Contact Chemistry on a Helix-Turn-Helix Surface: Notes on Designing a Binder

The target is a HigA2-like helix-turn-helix domain-containing protein from Bacteria.

Target sequence: MSNIIQVTESNGNVFKDIGFSREQSNKLATKSYLMMQIESLIKKKGMTHDQASKLMGVSRPCVSDVMRGRIDKFTIGALVDMLTKAGLRI

Starting binder sequence, the first parent sequence: MGGRIRRARELHEELREAVRRGRKREALRIFDELVRVLESLPPNRKYMAAYSQLRAELEAAETLEEAERVVEMMRRLVEIVIGAARRAAARAAQ

Predicted complex (target, then binder):
């Protein structure tokens, strides 16, 4: 299953499909993708939320918010910072 | 799965009614139960951000029109999730 929320694949953007504007749906899809990358990293490496919080330089509640899909709690910049600290090249 | 699909659609109708009656706290409780039912269907992680965004929009809504727009977006999302669950089941049978 590919990630269909990329900005360049508008017909697979759930936010557009449910009625958000193109601009808002592109922004939301980007945030969702980054959050899914963080979740995938945590699960693939078998990290606890405590280990992930220390690796990414954020609080444990922040990691919980990512895992719960709390997209409204984050900026794109904050999510990129988390991935960068985890060693992913952005 | 059929029972959970029927339950999800019933909860959406209850959500619509709560919104029409201006009962925001009740609407948010129904929204959360609807999400729990949808998350019991495979696959569910893909849509968690959409649920969170729509919940935030519903909580922030200041007019009936704004809240009803969220209810319609949620209706579309419910059908997308149901469709994805059916396709996942069909692929597993292959």
């Amino acid at each position: 299953m590919s990630n269909i929320i990329q900005v360049t694949e508008s017909n697979g953007n759930v936010f557009k499909d449910i009625g958000f504007s193109r601009e808002q749906s592109n922004k939301l899809a980007t945030k969702s993708y980054l959050m899914m990358q963080i979740e995938s990293l945590i699960k693939k490496k078998g990290m606890t939320h405590d280990q992930a919080s220390k690796l990414m330089g954020v609080s444990r509640p922040c990691v919980s918010d990512v895992m719960r899909g709390r997209i409204d709690k984050f900026t794109i910049g904050a999510l990129v910072d988390m991935l960068t600290k985890a060693g992913l090249r952005i | 799965m059929g029972g959970r699909i029927r339950r999800a659609r019933e909860l959406h109708e209850e959500l619509r009614e709560a919104v029409r009656r201006g009962r925001k706290r009740e609407a948010l409780r129904i929204f959360d139960e609807l999400v729990r039912v949808l998350e019991s269907l495979p696959p569910n992680r893909k849509y968690m951000a959409a649920y969170s965004q729509l919940r935030a929009e519903l909580e922030a809504a200041e007019t009936l029109e704004e809240a009803e727009r969220v209810v319609e977006m949620m209706r579309r999302l419910v059908e997308i999730v149901i469709g994805a669950a059916r396709r996942a089941a069909a692929r597993a049978a292959q």

The structures described here, like every reported effect on binding, come from computation; no experiment has tested them.

1. The first variant carries M48A/L54F/I80V. In the parent sequence, M48 and L54 sit on binder helix 3, where M48 lies against the target's R68 and L54 fits against I18 and F20. I80, on binder helix 4, makes only light contact with the target's V14, D17 and I18. The combination is predicted to be strongly harmful, and the parent sequence stays as it was. The model finds no reliable placement for this variant, so its new contacts cannot be read. One possible reason is that phenylalanine is too bulky for the space leucine fills beside I18 and F20, but the three replacements are not separated.

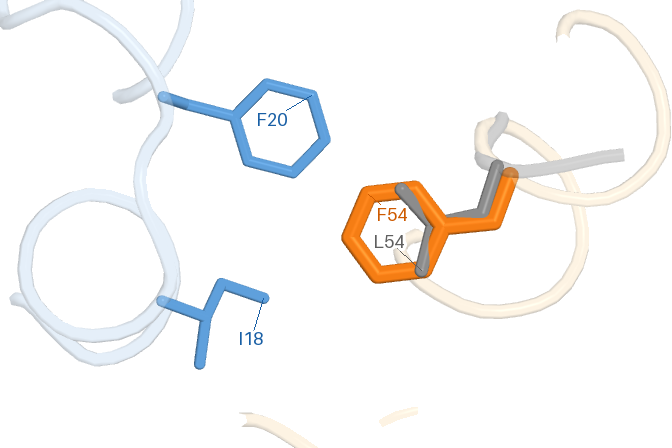
Close-up of L54F, with the old side chain in gray, the new one in orange and the target's I18 and F20 in blue. These views use one predicted model apiece and draw its polar contacts as dashes; the text goes by what most predictions agree on, which may be fewer bonds.

2. Next comes P43R/M73S/R76E. P43 sits in a binder loop and has no lasting contact with the target. On helix 4, M73 lies against the target's I18 and F20, and R76 against I18. Together the replacements are predicted to be harmful, plainly though not drastically, and the parent sequence is kept. S73 gains a hydrogen bond to the backbone of I18 but loses F20; E76 still rests on I18, R43 finds no partner, and the binder's Q53 newly reaches F15. Small, polar serine probably covers the nonpolar I18 and F20 less well than methionine does, though R76E may share the blame.

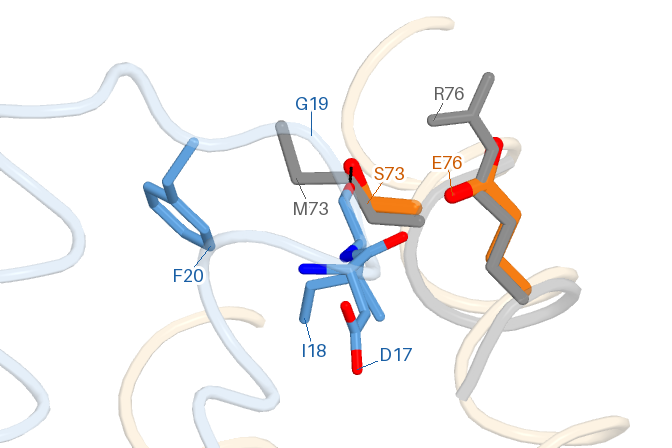
Close-up of M73S/R76E, with the target's D17, I18, G19 and F20.

3. The third variant is M48K/Q53W/I80L. M48 lies against the target's R68, Q53 on helix 3 touches F20 and L28, and I80 skims V14, D17 and I18. The set is predicted to be strongly harmful, so the parent sequence does not change. Yet several contacts are gained. K48 forms a salt bridge with the target's E39, hydrogen-bonds to the backbone of M67 and touches G69; W53 extends to I71 and D72; L80 meets S10, V14 and D17. Elsewhere, S52 loses its hydrogen bond to D72, and both L54 and E57 lose F20. Perhaps bulky W53 disturbs these neighbors, but the contacts alone do not settle it.

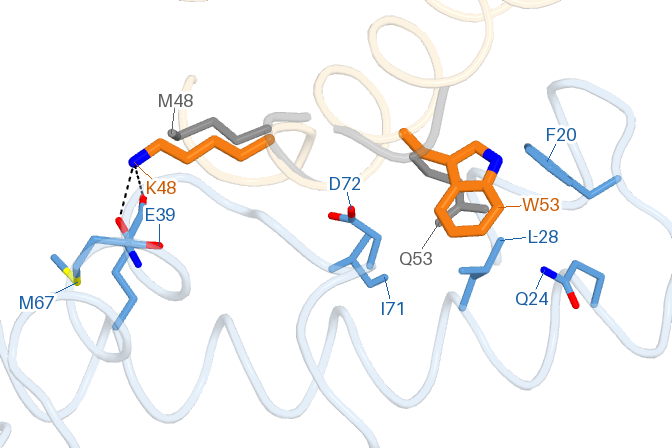
Close-up of M48K/Q53W, with the target's F20, Q24, L28, E39, M67, I71 and D72.

4. This variant combines R45L/A49G/L54F, all on binder helix 3. R45 forms a salt bridge with the target's E39, A49 lies against I71, and L54 sits between I18 and F20. The result is predicted to be strongly harmful, and the parent sequence stands. Once more the model offers no dependable placement, so no new contacts can be listed. Leucine carries no charge and cannot keep the salt bridge to E39, which may contribute; glycine at 49 and phenylalanine at 54 are equally open suspects.

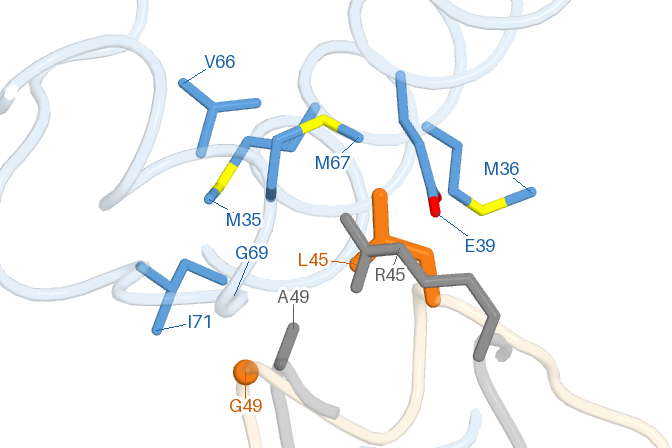
Close-up of R45L/A49G, with the target's M35, M36, E39, V66, M67, G69 and I71.

5. Here the replacements are Y47I/A49M/S52F, again on helix 3. Y47 rests on the target's V14, A49 touches I71, and S52 hydrogen-bonds to D72. This variant is predicted to be helpful, and it becomes the parent sequence, carrying I47, M49 and F52 forward. M49 now reaches S32, M35, G69 and I71, while F52 covers G69 and R70 in place of the bond to D72. I47 touches V14 only lightly, K46 gains M36, and M48 lets go of R68. The likely gain is the larger nonpolar surface that M49 and F52 bring, although the trial does not show which replacement matters most.

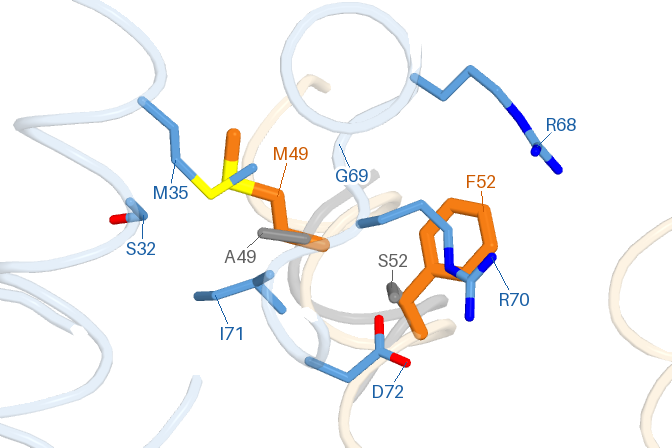
Close-up of A49M/S52F, with the target's S32, M35, R68, G69, R70, I71 and D72.

6. The next variant makes A50G/M73P/R87K. A50 on helix 3 grazes the target's F15. On helix 4, M73 lies against I18, G19 and F20, while R87 has no lasting contact. The combination is predicted to be strongly harmful, and the parent sequence is retained. P73 keeps only I18, G50 still grazes F15, and K87 lightly meets T8 and E9. Proline lacks the backbone N–H that helices use and its side chain is shorter than methionine's, so it is a plausible cause, but A50G also puts flexible glycine into a helix.

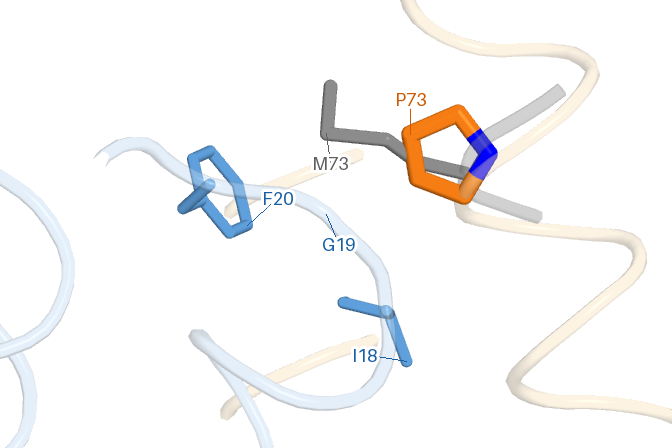
Close-up of M73P, with the target's I18, G19 and F20.

7. This variant has R45Y/K46I/M48R. R45 forms a salt bridge with the target's E39 and hydrogen-bonds to the backbone of M67; K46 lies against M36; M48 has no lasting contact. The trio is predicted to be helpful and is carried forward, so the parent sequence now also holds Y45, I46 and R48. Y45 hydrogen-bonds to the backbone of M35 and V66 and spreads across M35, M36, E39, V66 and G69. I46 touches V14 as well as M36, and R48 lies along R68. A plausible reason is that tyrosine's broad ring covers more of this mixed surface than arginine does, though the three replacements arrive together.

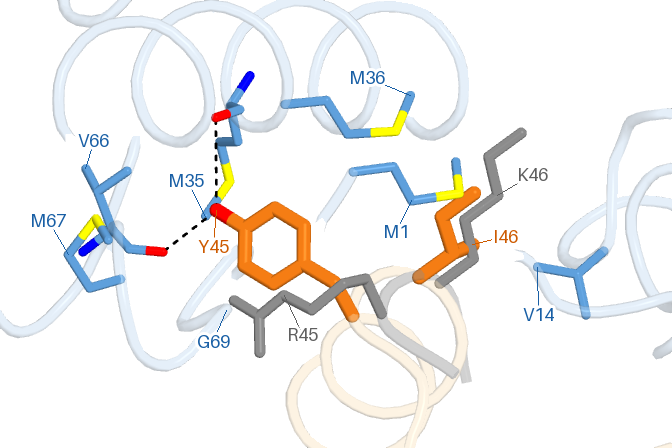
Close-up of R45Y/K46I, with the target's M1, V14, M35, M36, V66, M67 and G69.

8. The variant E57Y/L77Y/I80M follows. E57 on helix 3 touches the target's F20; on helix 4, L77 rests on I18 and I80 on V7. Its effect is predicted to be strongly harmful, leaving the parent sequence in place. The contacts do not explain why. Y57 keeps F20 and adds a hydrogen bond to Q24, Y77 keeps I18, and M80 trades V7 for V14 and I18. Even R48 gains a hydrogen bond to the backbone of R68, and A50 reaches F15. A longer contact list is evidently no guarantee of a better prediction.

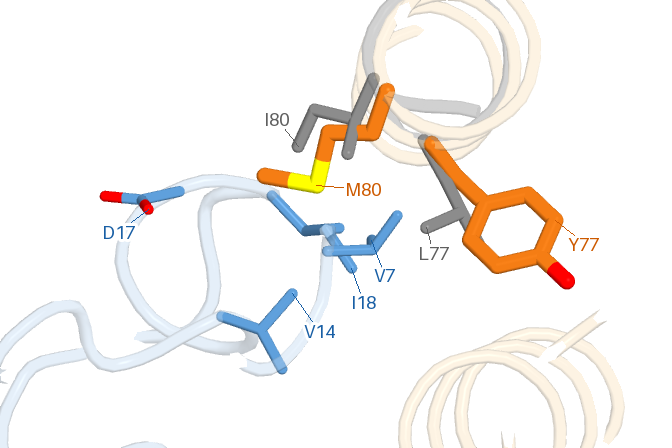
Close-up of L77Y/I80M, with the target's V7, V14, D17 and I18.

9. Now Y45R/R48M/M49A returns three positions to their starting residues. Y45 covers the target's M35, M36, E39, V66 and G69 and hydrogen-bonds to the backbone of M35 and V66. R48 lies along R68, and M49 touches S32, M35, G69 and I71. Reverting them is predicted to be strongly harmful, so the parent sequence keeps Y45, R48 and M49. R45 regains its salt bridge with E39 and a hydrogen bond to the backbone of M67, but sits near the like-charged K43 of the target. M48 only grazes R68 and G69, A49 retains just I71, and I46 loses M36, while A50 gains F15. Lost nonpolar coverage is the likeliest common thread.

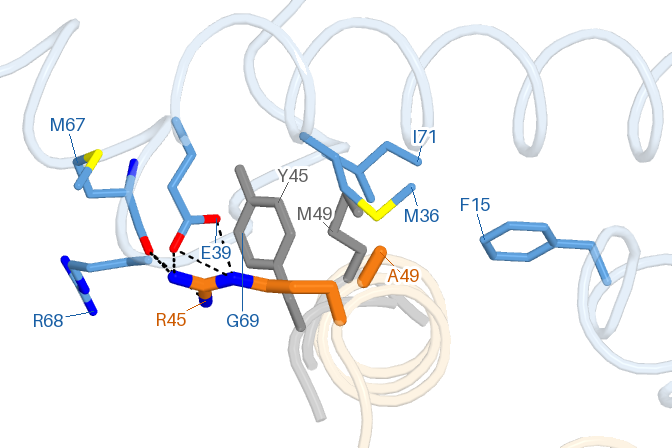
Close-up of Y45R/M49A, with the target's F15, M36, E39, M67, R68, G69 and I71.

10. This variant carries N44F/M73P/R87S. N44, in a binder loop, brushes the target's N3 and I4; M73 lies against I18, G19 and F20; R87 brushes Q6 and V7. The set is predicted to be strongly harmful, and the parent sequence is unchanged. P73 again keeps only I18. F44 brushes I4 alone, S87 hydrogen-bonds to N3, I46 gains F15 and M49 gains M36. Proline's poor fit within a helix could again be responsible, but its companions differ from those in the earlier M73P variant and neither trial tests it alone.

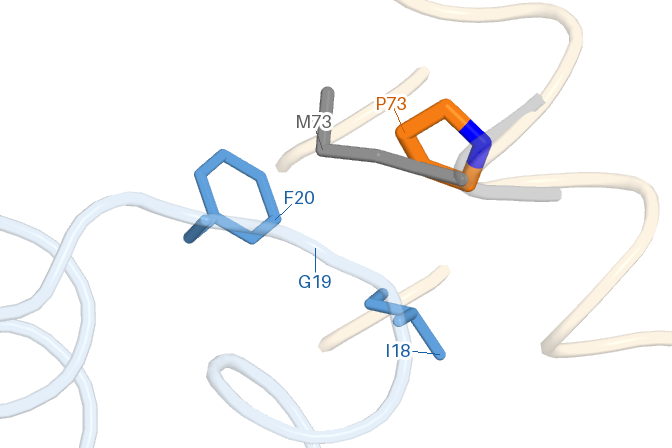
Close-up of M73P in this variant, with the target's I18, G19 and F20.

11. The replacements here are N44E/Y45F/M73Q. N44 brushes the target's N3 and I4, Y45 makes its two backbone hydrogen bonds and broad contacts, and M73 covers I18, G19 and F20. Together they are predicted to be harmful, by a plain margin, and the parent sequence remains. E44 loses its light contacts. F45 touches M36, E39, M67 and G69 but has no hydroxyl, so both hydrogen bonds go. Q73 holds only F20, while M49 gains M36. Polar glutamine probably suits the nonpolar I18 and F20 less well than methionine, but Y45F may also count.

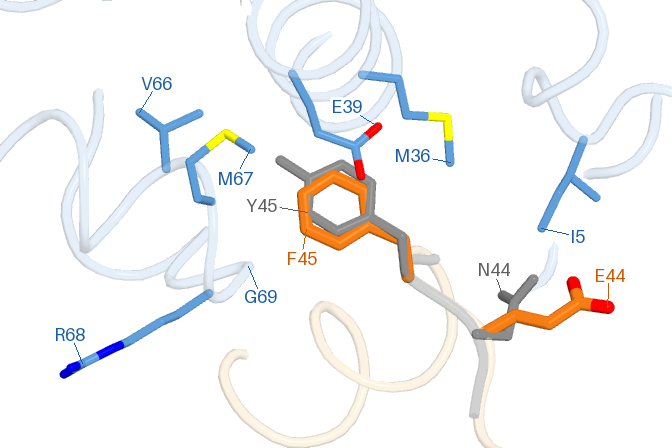
Close-up of N44E/Y45F, with the target's I5, M36, E39, V66, M67, R68 and G69.

12. The next variant is R48Y/L54F/M73F. R48 lies along the target's R68, L54 against I18 and F20, and M73 against I18, G19 and F20. Placing three aromatic rings here is predicted to be strongly harmful, and the parent sequence holds. No reliable placement emerges, so the new contacts stay unknown. Crowding around I18 and F20, which both L54 and M73 touch, is a reasonable suspicion.

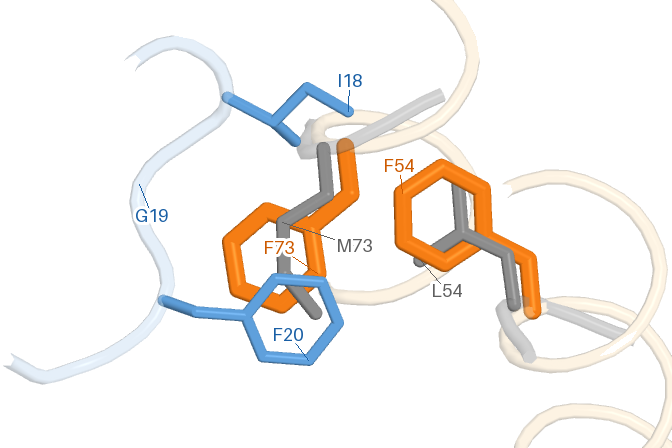
Close-up of L54F/M73F, with the target's I18, G19 and F20.

13. Here the same three positions change to R48F/L54W/M73W. The residues replaced have the contacts just described: R48 with the target's R68, and L54 and M73 with the I18 and F20 region. This variant, too, is predicted to be strongly harmful, and nothing is carried forward. Its placement is also unreliable. Tryptophan is larger still than phenylalanine, which fits the idea of crowding without proving it, and R48F adds a further uncertainty.

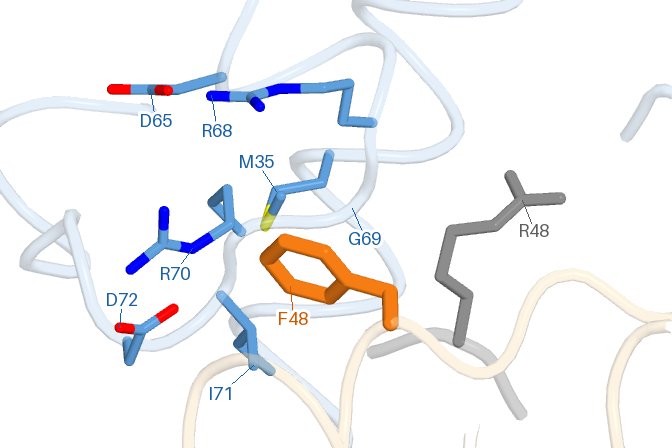
Close-up of R48F, with the variant laid onto the earlier design's pose, and the target's M35, D65, R68, G69, R70, I71 and D72.

14. This variant makes I47L/R76K/R87E. I47 touches the target's V7, R76 lies against I18, and R87 brushes Q6 and V7. The combination is predicted to be harmless, with no meaningful change, so the parent sequence is kept. L47 lightly touches V14 instead of V7, K76 keeps I18, and E87 has no lasting contact. The first two swaps preserve chemical character, nonpolar for nonpolar and positive for positive, which probably helps explain the small effect.

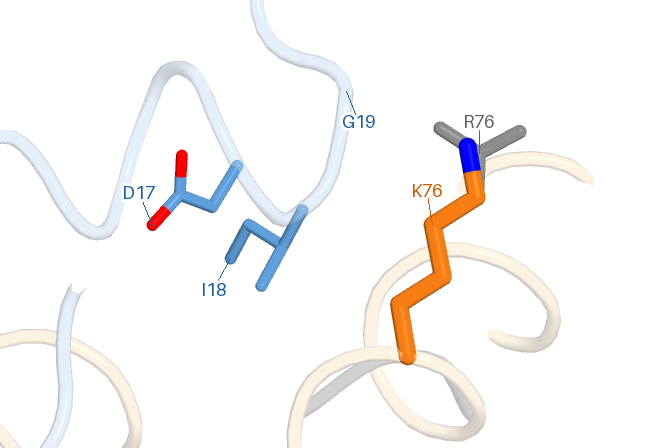
Close-up of R76K, with the target's D17, I18 and G19.

15. The variant N44K/Y45F/F52S comes next. N44 brushes the target's N3 and I4, Y45 has its broad contacts and backbone hydrogen bonds, and F52 covers G69 and R70. It is predicted to be harmful, again plainly, and the parent sequence does not move. K44 brushes N3 and V7. F45 retains M35, M36, E39 and G69 and adds M67, but loses the hydrogen bonds. S52 forms hydrogen bonds to R70 and D72 yet no longer covers G69, and I46 gains F15. Serine's smaller surface may explain the loss, though Y45F accompanies it.

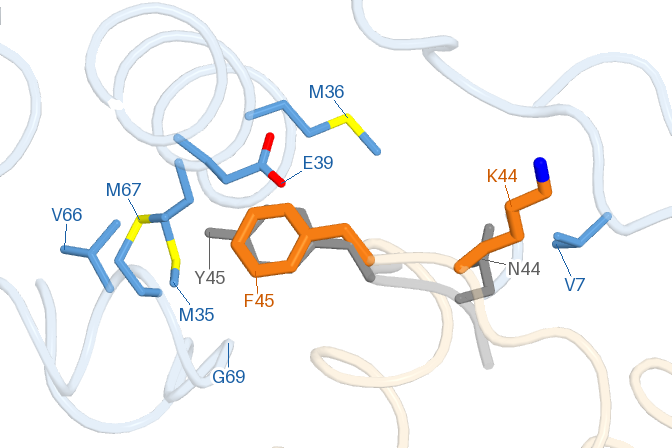
Close-up of N44K/Y45F, with the target's V7, M35, M36, E39, V66, M67 and G69.

16. The last variant has Y45F/I46K/I47Y. Y45 is as before, I46 lies against the target's V14 and M36, and I47 touches V7. The set is predicted to be harmless, roughly level with the parent sequence, which is therefore kept. F45 still covers M35, M36, E39 and G69 and adds M67, without the hydrogen bonds; K46 keeps V14 but loses M36; Y47 moves to V14. Because the aromatic ring remains, much of the contact at 45 survives, a likely reason the lost hydroxyl is tolerated here.

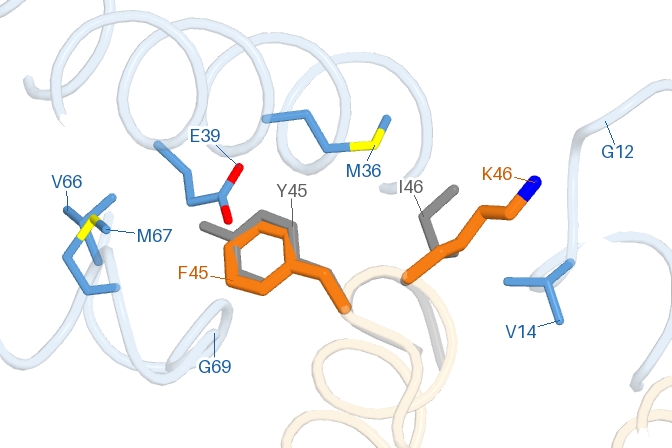
Close-up of Y45F/I46K, with the target's G12, V14, M36, E39, V66, M67 and G69.

The best design is therefore the variant from paragraph 7, with R45Y/K46I/Y47I/M48R/A49M/S52F relative to the start. It is predicted to bind far better than the starting design.

Final binder sequence: MGGRIRRARELHEELREAVRRGRKREALRIFDELVRVLESLPPNYIIRMAYFQLRAELEAAETLEEAERVVEMMRRLVEIVIGAARRAAARAAQ

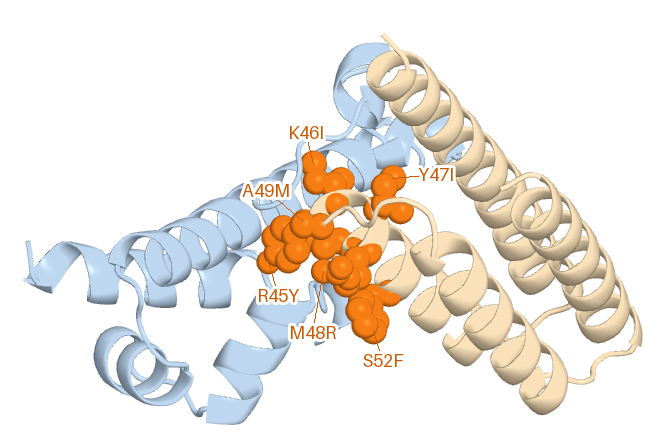
The whole final complex, with the target in pale blue, the binder in pale orange and the side chains that differ from the start as orange spheres.

What this target wants from a binder, as far as the predictions show, is a well-fitted, largely nonpolar helix 3 supported by helix 4. Position 45 favors a broad aromatic residue over the target's M35, M36, E39 and G69. Tyrosine is the choice in the best design, and phenylalanine is tolerated in one combination. Position 49 favors long, nonpolar methionine near S32, M35, G69 and I71, and position 52 favors phenylalanine over G69 and R70. Arginine at 48 belongs to the best set, but its own share is unproven.

Around the target's I18 and F20, the predictions favor keeping L54 and M73. Every variant with an aromatic residue at 54 is strongly harmful, and serine, glutamine, proline, phenylalanine and tryptophan at 73 all appear only in harmful variants. Since each came with other replacements, these are strong suspicions rather than isolated effects. I80 is also best left alone for now, because valine, leucine and methionine there all occur in strongly harmful sets.

Other positions look more forgiving. Position 47 accepts isoleucine, leucine or tyrosine, position 46 accepts isoleucine or lysine, and position 76 accepts arginine or lysine, at least in the combinations tried. The predictions advise against trading nonpolar coverage for an extra salt bridge or hydrogen bond, and against crowding I18 and F20 with large rings.